Interviewer: The target is a bacterial SRPBCC family protein, and the binder is a 72-residue minibinder.

Target sequence: MAEQTSSSIVVDAPPAEVMAVIADFAAYPQWAKGVTVADVRSSYDDGDPAQAGRAREVFFALDVSPIKDEYTLAYVWDGDRQVTWTLAEGKMLRALDGAYVLRDTGSGATEVTYRLALDVSIPLIGMLKRKGEKILIDTALKGLKKRVESGA

Starting binder: PVDYKKYMNYLLILVGIFFADFEDKERIDQLAKFARRKFKEFAEGDDRTQESLDEVSLEVQNVLVKFVKDNQ

What is the site like?

Designer: It is largely hydrophobic. The target offers Val64 to Ile67, Met92, a mostly loop segment from Val120 to Ile125, and a helical face bearing Leu128, Lys131 and Ile135. However plausible, all the structures and binding effects here are computed, not measured.

Interviewer: With the start as our baseline, does p.Tyr7Ala + p.Gly16Phe make the binder stick better?

Designer: No, predicted binding stays roughly where it was. In binder helix 1, Tyr7 rests against target Ile122 and Pro123, whereas alanine only grazes Ile122. The new Phe16 finds no steady partner. Neither edit is kept.

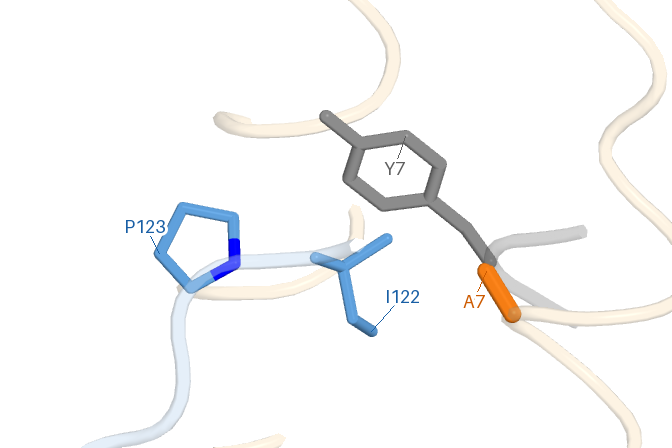
The edit p.Tyr7Ala beside target Ile122 and Pro123, with the old side chain gray, the new one orange and target residues blue. Each close-up shows one of several predicted models, with close polar atoms joined by dashes; the text goes by what most predictions agree on, which may be fewer bonds.

Interviewer: Is p.Ser57Glu a favourable change?

Designer: No, it is predicted to be highly unfavourable and is dropped. Ser57, in binder helix 3, just brushes target Pro123. A longer, charged side chain may be hard to accommodate by that nonpolar loop, but the variant cannot be placed reliably on the target, so this is conjecture.

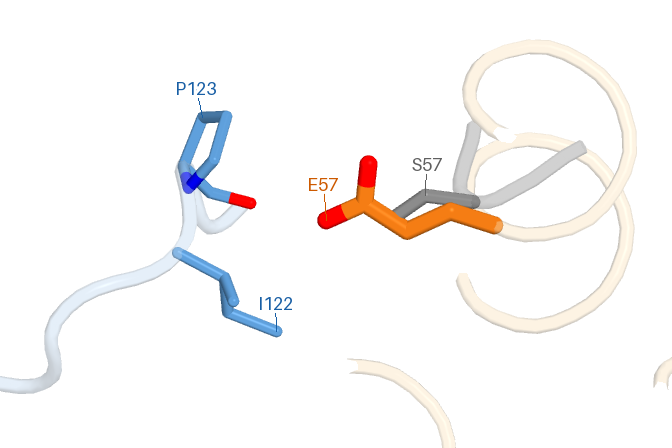
The edit p.Ser57Glu near target Ile122 and Pro123.

Interviewer: After p.Phe19Arg + p.Ala20Leu, does it bind more or less avidly?

Designer: Far more avidly, the predictions say. In binder helix 1, Phe19 has no lasting contact, while Arg19 hydrogen-bonds to the backbone of target Ser65. Binder Ala20 scarcely reaches target Lys33, while leucine packs against both Lys33 and Val64. The polar bond, the fuller packing or both could explain the gain. This becomes the baseline.

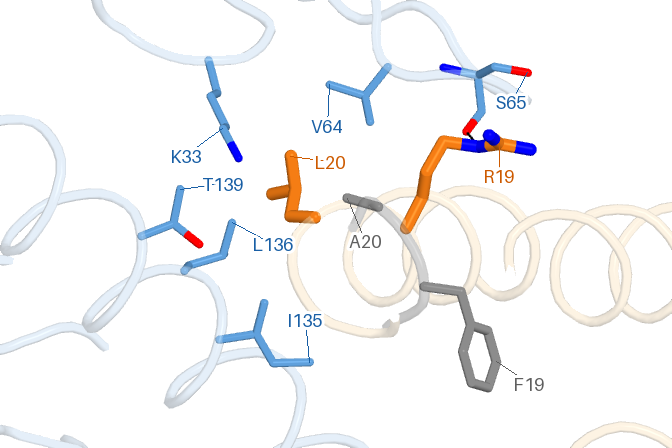
The edits p.Phe19Arg + p.Ala20Leu with target Lys33, Val64 and Ser65.

Interviewer: True or false: p.Ile13Leu makes it a weaker binder.

Designer: False, it is predicted to be stronger, and the edit joins the baseline. Either side chain reaches from binder helix 1 to target Ile67 and Met92, and a few contacts elsewhere disappear, so the contacts don't explain the gain. Leucine branches farther from the backbone and may suit the helix or the pocket better.

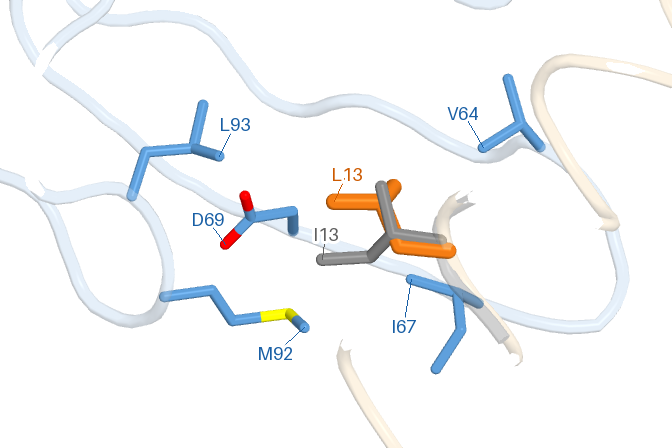
The edit p.Ile13Leu among target Val64, Ile67 and Met92.

Interviewer: Does p.Leu12Phe + p.Leu20Phe impair binding?

Designer: No, modelled binding is left intact. Binder Phe12 keeps leucine's contacts with target Pro66 and Ile67. Binder Phe20 retains target Lys33 and Val64 and adds Ile135 and Leu136. There seems to be room for rings here, but the pair brings no net benefit, so the baseline stands.

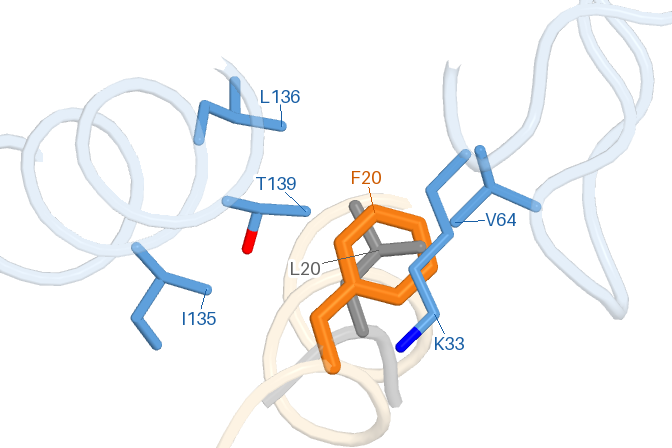
The edit p.Leu20Phe with target Lys33, Val64, Ile135 and Leu136.

Interviewer: Does p.Phe22Tyr + p.Phe34Tyr make it stick better?

Designer: No, computed binding is about the same. In a binder loop, Phe22 touches target Lys131 and Ile135, and tyrosine keeps only Lys131. Position 34, in binder helix 2, has no steady target contact either way. The added hydroxyls apparently offer little and are not kept.

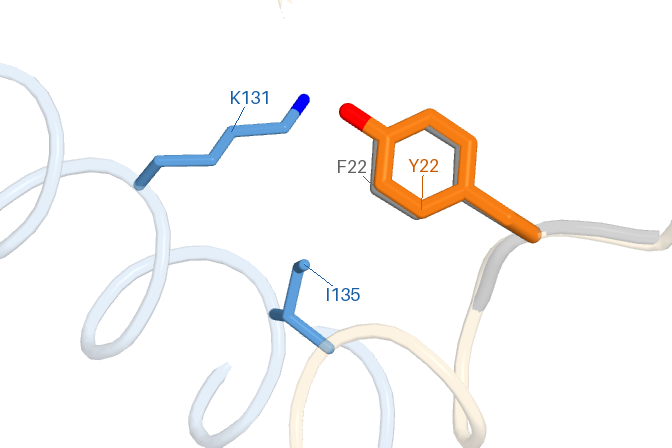
The edit p.Phe22Tyr beside target Lys131 and Ile135.

Interviewer: Could you say whether p.Leu13Pro is favourable?

Designer: It is unfavourable in the prediction, so leucine stays. Proline keeps the contact with target Ile67 but loses Met92, and neighbouring binder Leu12 lets go of target Pro66 and Ile67. Proline lacks the backbone hydrogen that a helix needs for bonding, so it probably distorts this part of helix 1.

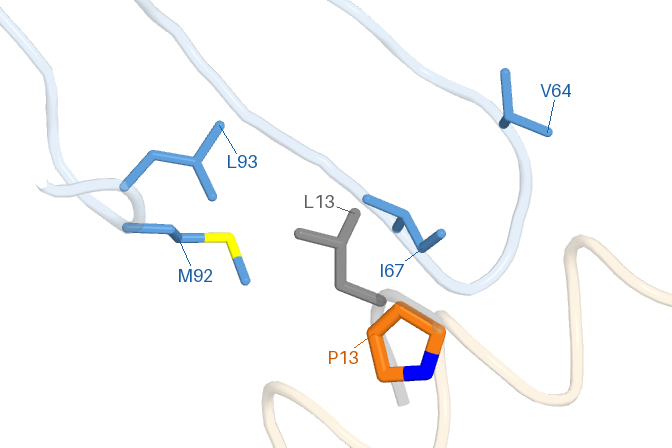
The edit p.Leu13Pro with target Ile67 and Met92.

Interviewer: After p.Leu11Ile + p.Phe18Glu, is binding more or less avid?

Designer: Much less avid, as modelled, and both edits are dropped. Binder position 11 loses its hold on target Ile122. Binder position 18 trades packing against target Ile135 for a salt bridge to Lys131. That charge pair may be poor compensation for lost hydrophobic contact, though the two edits' effects cannot be separated.

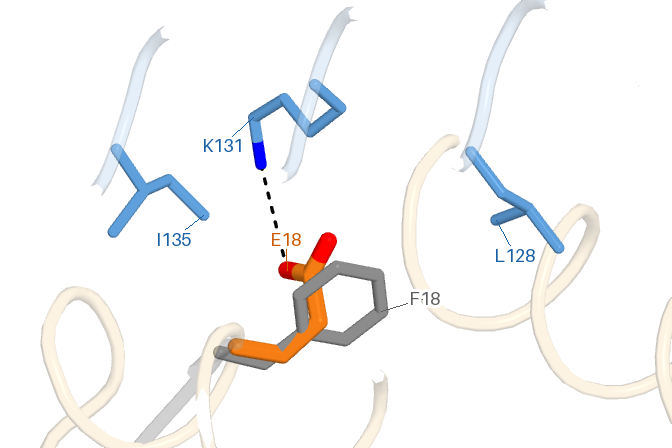
The edit p.Phe18Glu near target Leu128, Lys131 and Ile135.

Interviewer: True or false: p.Leu13Pro + p.Gln61Asn weakens binding.

Designer: True, predicted binding is far weaker, so the baseline holds. Binder Pro13 again loses target Met92, and now binder Tyr10 does too. In binder helix 3, Asn61 keeps glutamine's hydrogen bonds to the backbone of target Pro123 and Ile125. Since proline alone costs less, the shorter amide seems to add harm here, perhaps by making the binder shift to preserve those bonds.

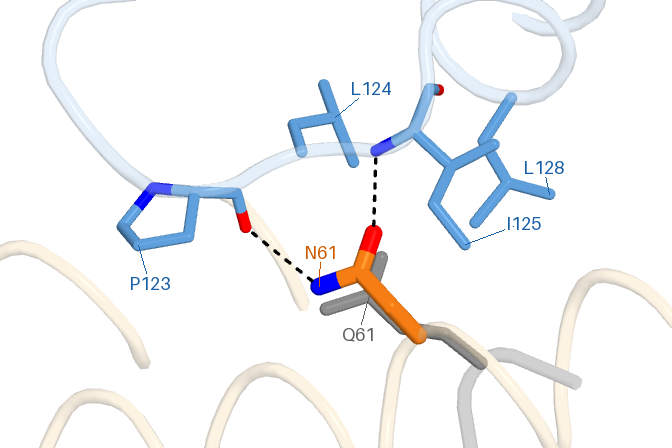
The edit p.Gln61Asn with target Pro123, Leu124, Ile125 and Leu128.

Interviewer: Does p.Tyr10Val + p.Arg36Tyr impair binding?

Designer: No, it is expected to stay about level. Binder Val10 gives up tyrosine's hydrogen bonds to target Met92 and Ser121 but still packs against Met92, Val120 and Ile122, suggesting that packing matters more there. Binder position 36 loses only a glancing touch on target Pro66. Neither edit is carried forward.

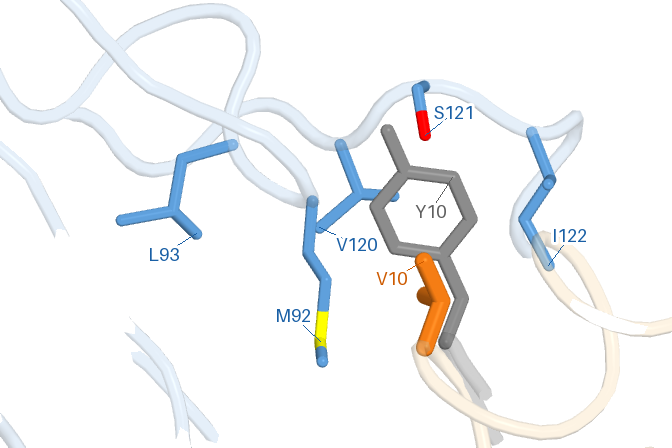
The edit p.Tyr10Val among target Met92, Val120, Ser121 and Ile122.

Interviewer: Does p.Leu58Tyr + p.Val68Tyr make the binder stick better?

Designer: No, it makes predicted binding worse and is set aside. On binder helix 3, position 58 still meets target Ile125, and position 68 still meets target Met127 and Lys131. Binder Phe22, however, loses target Lys131. The larger rings may crowd the interface, but the contacts don't show which edit is responsible.

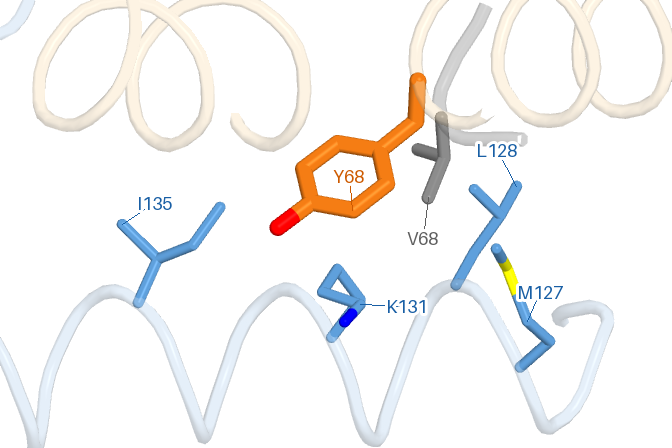
The edit p.Val68Tyr beside target Met127 and Lys131.

Interviewer: Is p.Arg36Met favourable for binding?

Designer: It is predicted to be neutral. Arg36, in binder helix 2, only skims target Pro66, and methionine makes no stable contact. The position looks peripheral, and the baseline keeps arginine.

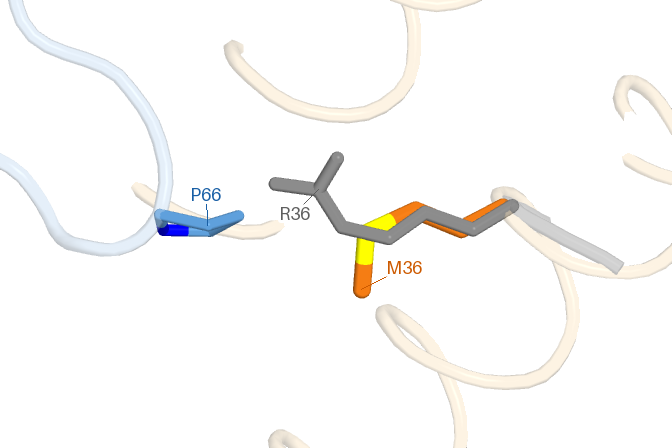
The edit p.Arg36Met near target Pro66.

Interviewer: With p.Leu20Val + p.Ser57Asp, does it bind more or less avidly?

Designer: Less avidly, by prediction, so neither is kept. Binder Val20 loses leucine's contacts with target Lys33 and Val64, meeting Ile135 and Thr139 instead. Binder Asp57 puts a negative charge near target Ile122 and Pro123, recalling the earlier glutamate. Either the shorter reach or the acid could be at fault.

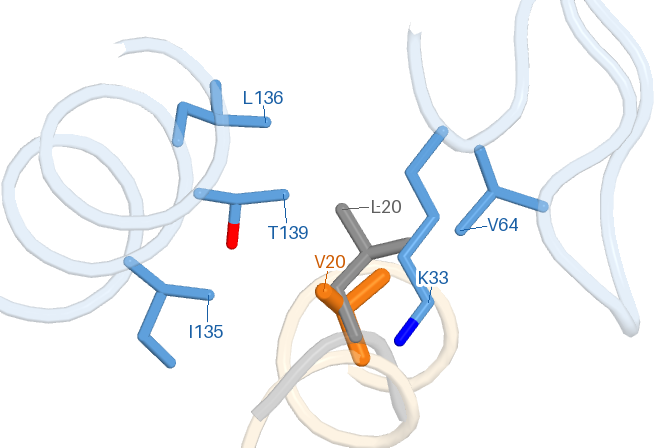
The edit p.Leu20Val with target Lys33, Val64, Ile135 and Thr139.

Interviewer: True or false: p.Tyr10Ile + p.Asp21Gly makes it a weaker binder.

Designer: False, computed binding is stronger, and this becomes the baseline. Binder Ile10 packs against target Met92, Val120 and Ile122 without tyrosine's hydrogen bonds. Binder Asp21 lies against target Ile135, which glycine hardly touches, and binder Phe18 gains target Leu128 and Lys131. A snugger fit at position 10 or removal of an acid from a nonpolar surface might help, but neither edit is tried alone.

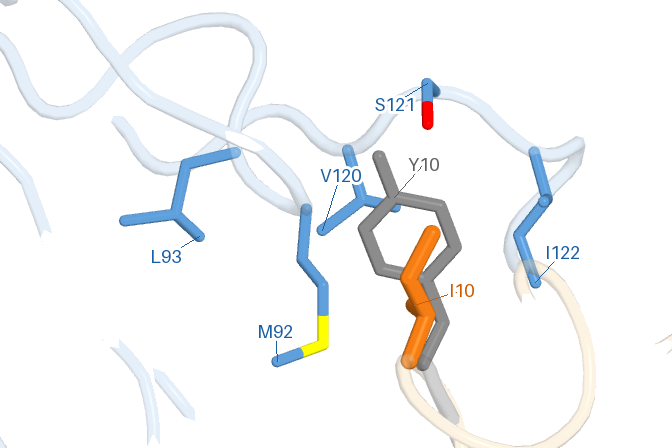
The edit p.Tyr10Ile among target Met92, Val120 and Ile122.

Interviewer: Does p.Ala32Ser impair binding?

Designer: No, predicted binding is essentially unchanged. At this position in binder helix 2, both small side chains sit against target Pro66, and the hydroxyl gains no hydrogen bond to the target. Alanine stays.

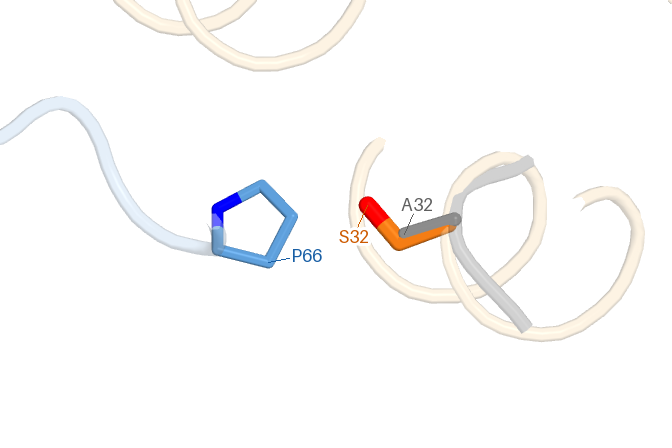
The edit p.Ala32Ser beside target Pro66.

Interviewer: Does p.Lys69Glu make it stick better?

Designer: No, modelled binding hardly moves. Lys69, near the end of binder helix 3, leans on target Met127, and glutamate loses that contact. It presumably contributes little. The baseline is unchanged.

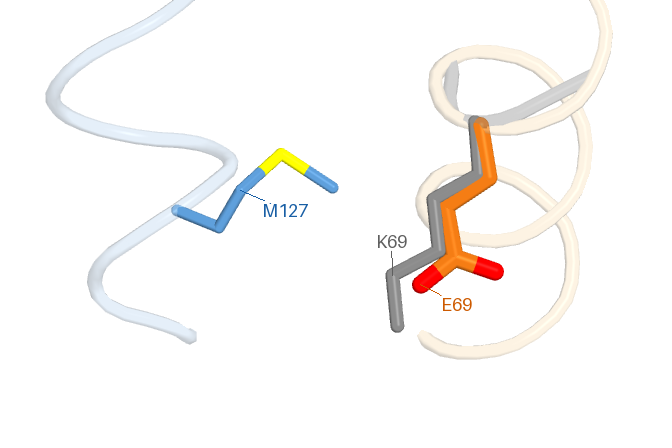
The edit p.Lys69Glu near target Met127.

Interviewer: Would p.Leu14Met be a favourable change?

Designer: Neither favourable nor harmful, according to the prediction. Leu14, in binder helix 1, touches target Leu128, and methionine reaches Leu124 as well. Either hydrophobic side chain seems adequate, so leucine remains.

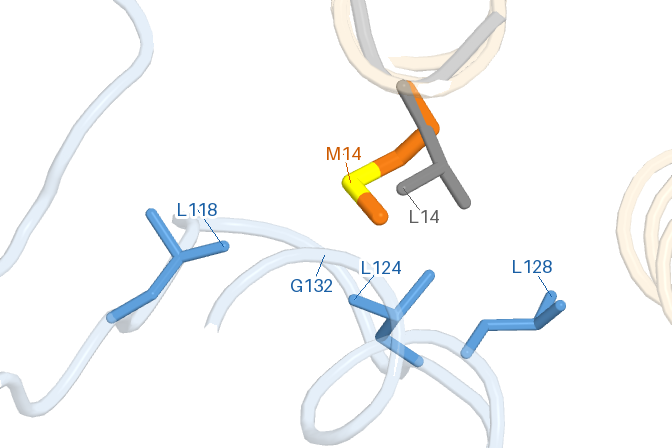
The edit p.Leu14Met with target Leu124 and Leu128.

Interviewer: After p.Leu13Val + p.Ile17Leu, does it bind more or less avidly?

Designer: Far less avidly, the predictions indicate, and the pair is dropped. Binder Val13 still meets target Ile67 and Met92, though with less bulk. Binder Ile17 covers target Gly132, Ile135 and Leu136, while leucine keeps only Leu136. Binder Phe18 and Phe22 also lose contacts with that target helix. Side-chain shape probably matters here, although either edit could carry the cost.

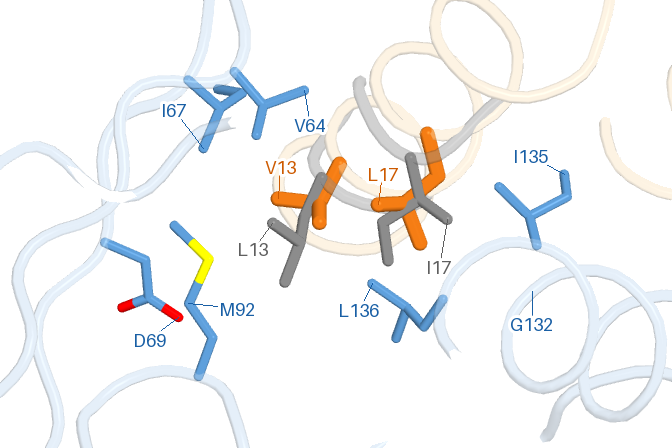
The edits p.Leu13Val + p.Ile17Leu with target Ile67, Met92, Gly132, Ile135 and Leu136.

Interviewer: Which design is best overall?

Designer: The one carrying p.Tyr10Ile + p.Ile13Leu + p.Phe19Arg + p.Ala20Leu + p.Asp21Gly. It is predicted to bind far better than the start, with a confidently modelled interface.

Final binder: PVDYKKYMNILLLLVGIFRLGFEDKERIDQLAKFARRKFKEFAEGDDRTQESLDEVSLEVQNVLVKFVKDNQ

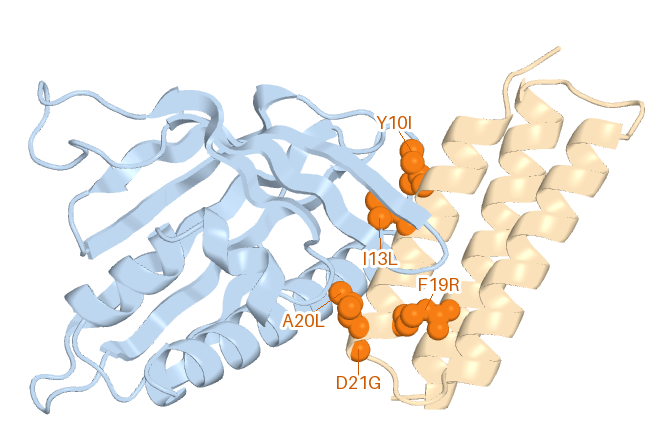
The final complex, with the target pale blue, the binder pale orange and side chains that differ from the start as orange spheres.

Interviewer: What does this target want from a binder?

Designer: The predictions favour a hydrophobic face on binder helix 1. That means Ile10 against target Met92, Val120 and Ile122, Leu13 against target Ile67 and Met92, and Ile17 and Phe18 against the target helix around Ile135. They also favour binder Arg19 bonding to the backbone of target Ser65, alongside a leucine or similarly large hydrophobic residue at binder position 20, and Gly21 together with Ile10. Of the retained edits, only leucine at position 13 is shown to help on its own.

Binder helix 3 supports this face, with Gln61 bonding to the target's loop backbone and Leu58, Leu64, Val65 and Val68 packing nearby. Binder positions 32, 36 and 69 look tolerant.

The predictions argue against proline at binder position 13 and glutamate at 57. Paired edits also cast doubt on aspartate at 57, glutamate at 18, isoleucine at 11, valine at 13 or 20, leucine at 17, asparagine at 61, and tyrosines at 58 and 68. Overall, they favour an unbroken helix with well-fitting nonpolar side chains over added bulk or acids beside the target's hydrophobic surface.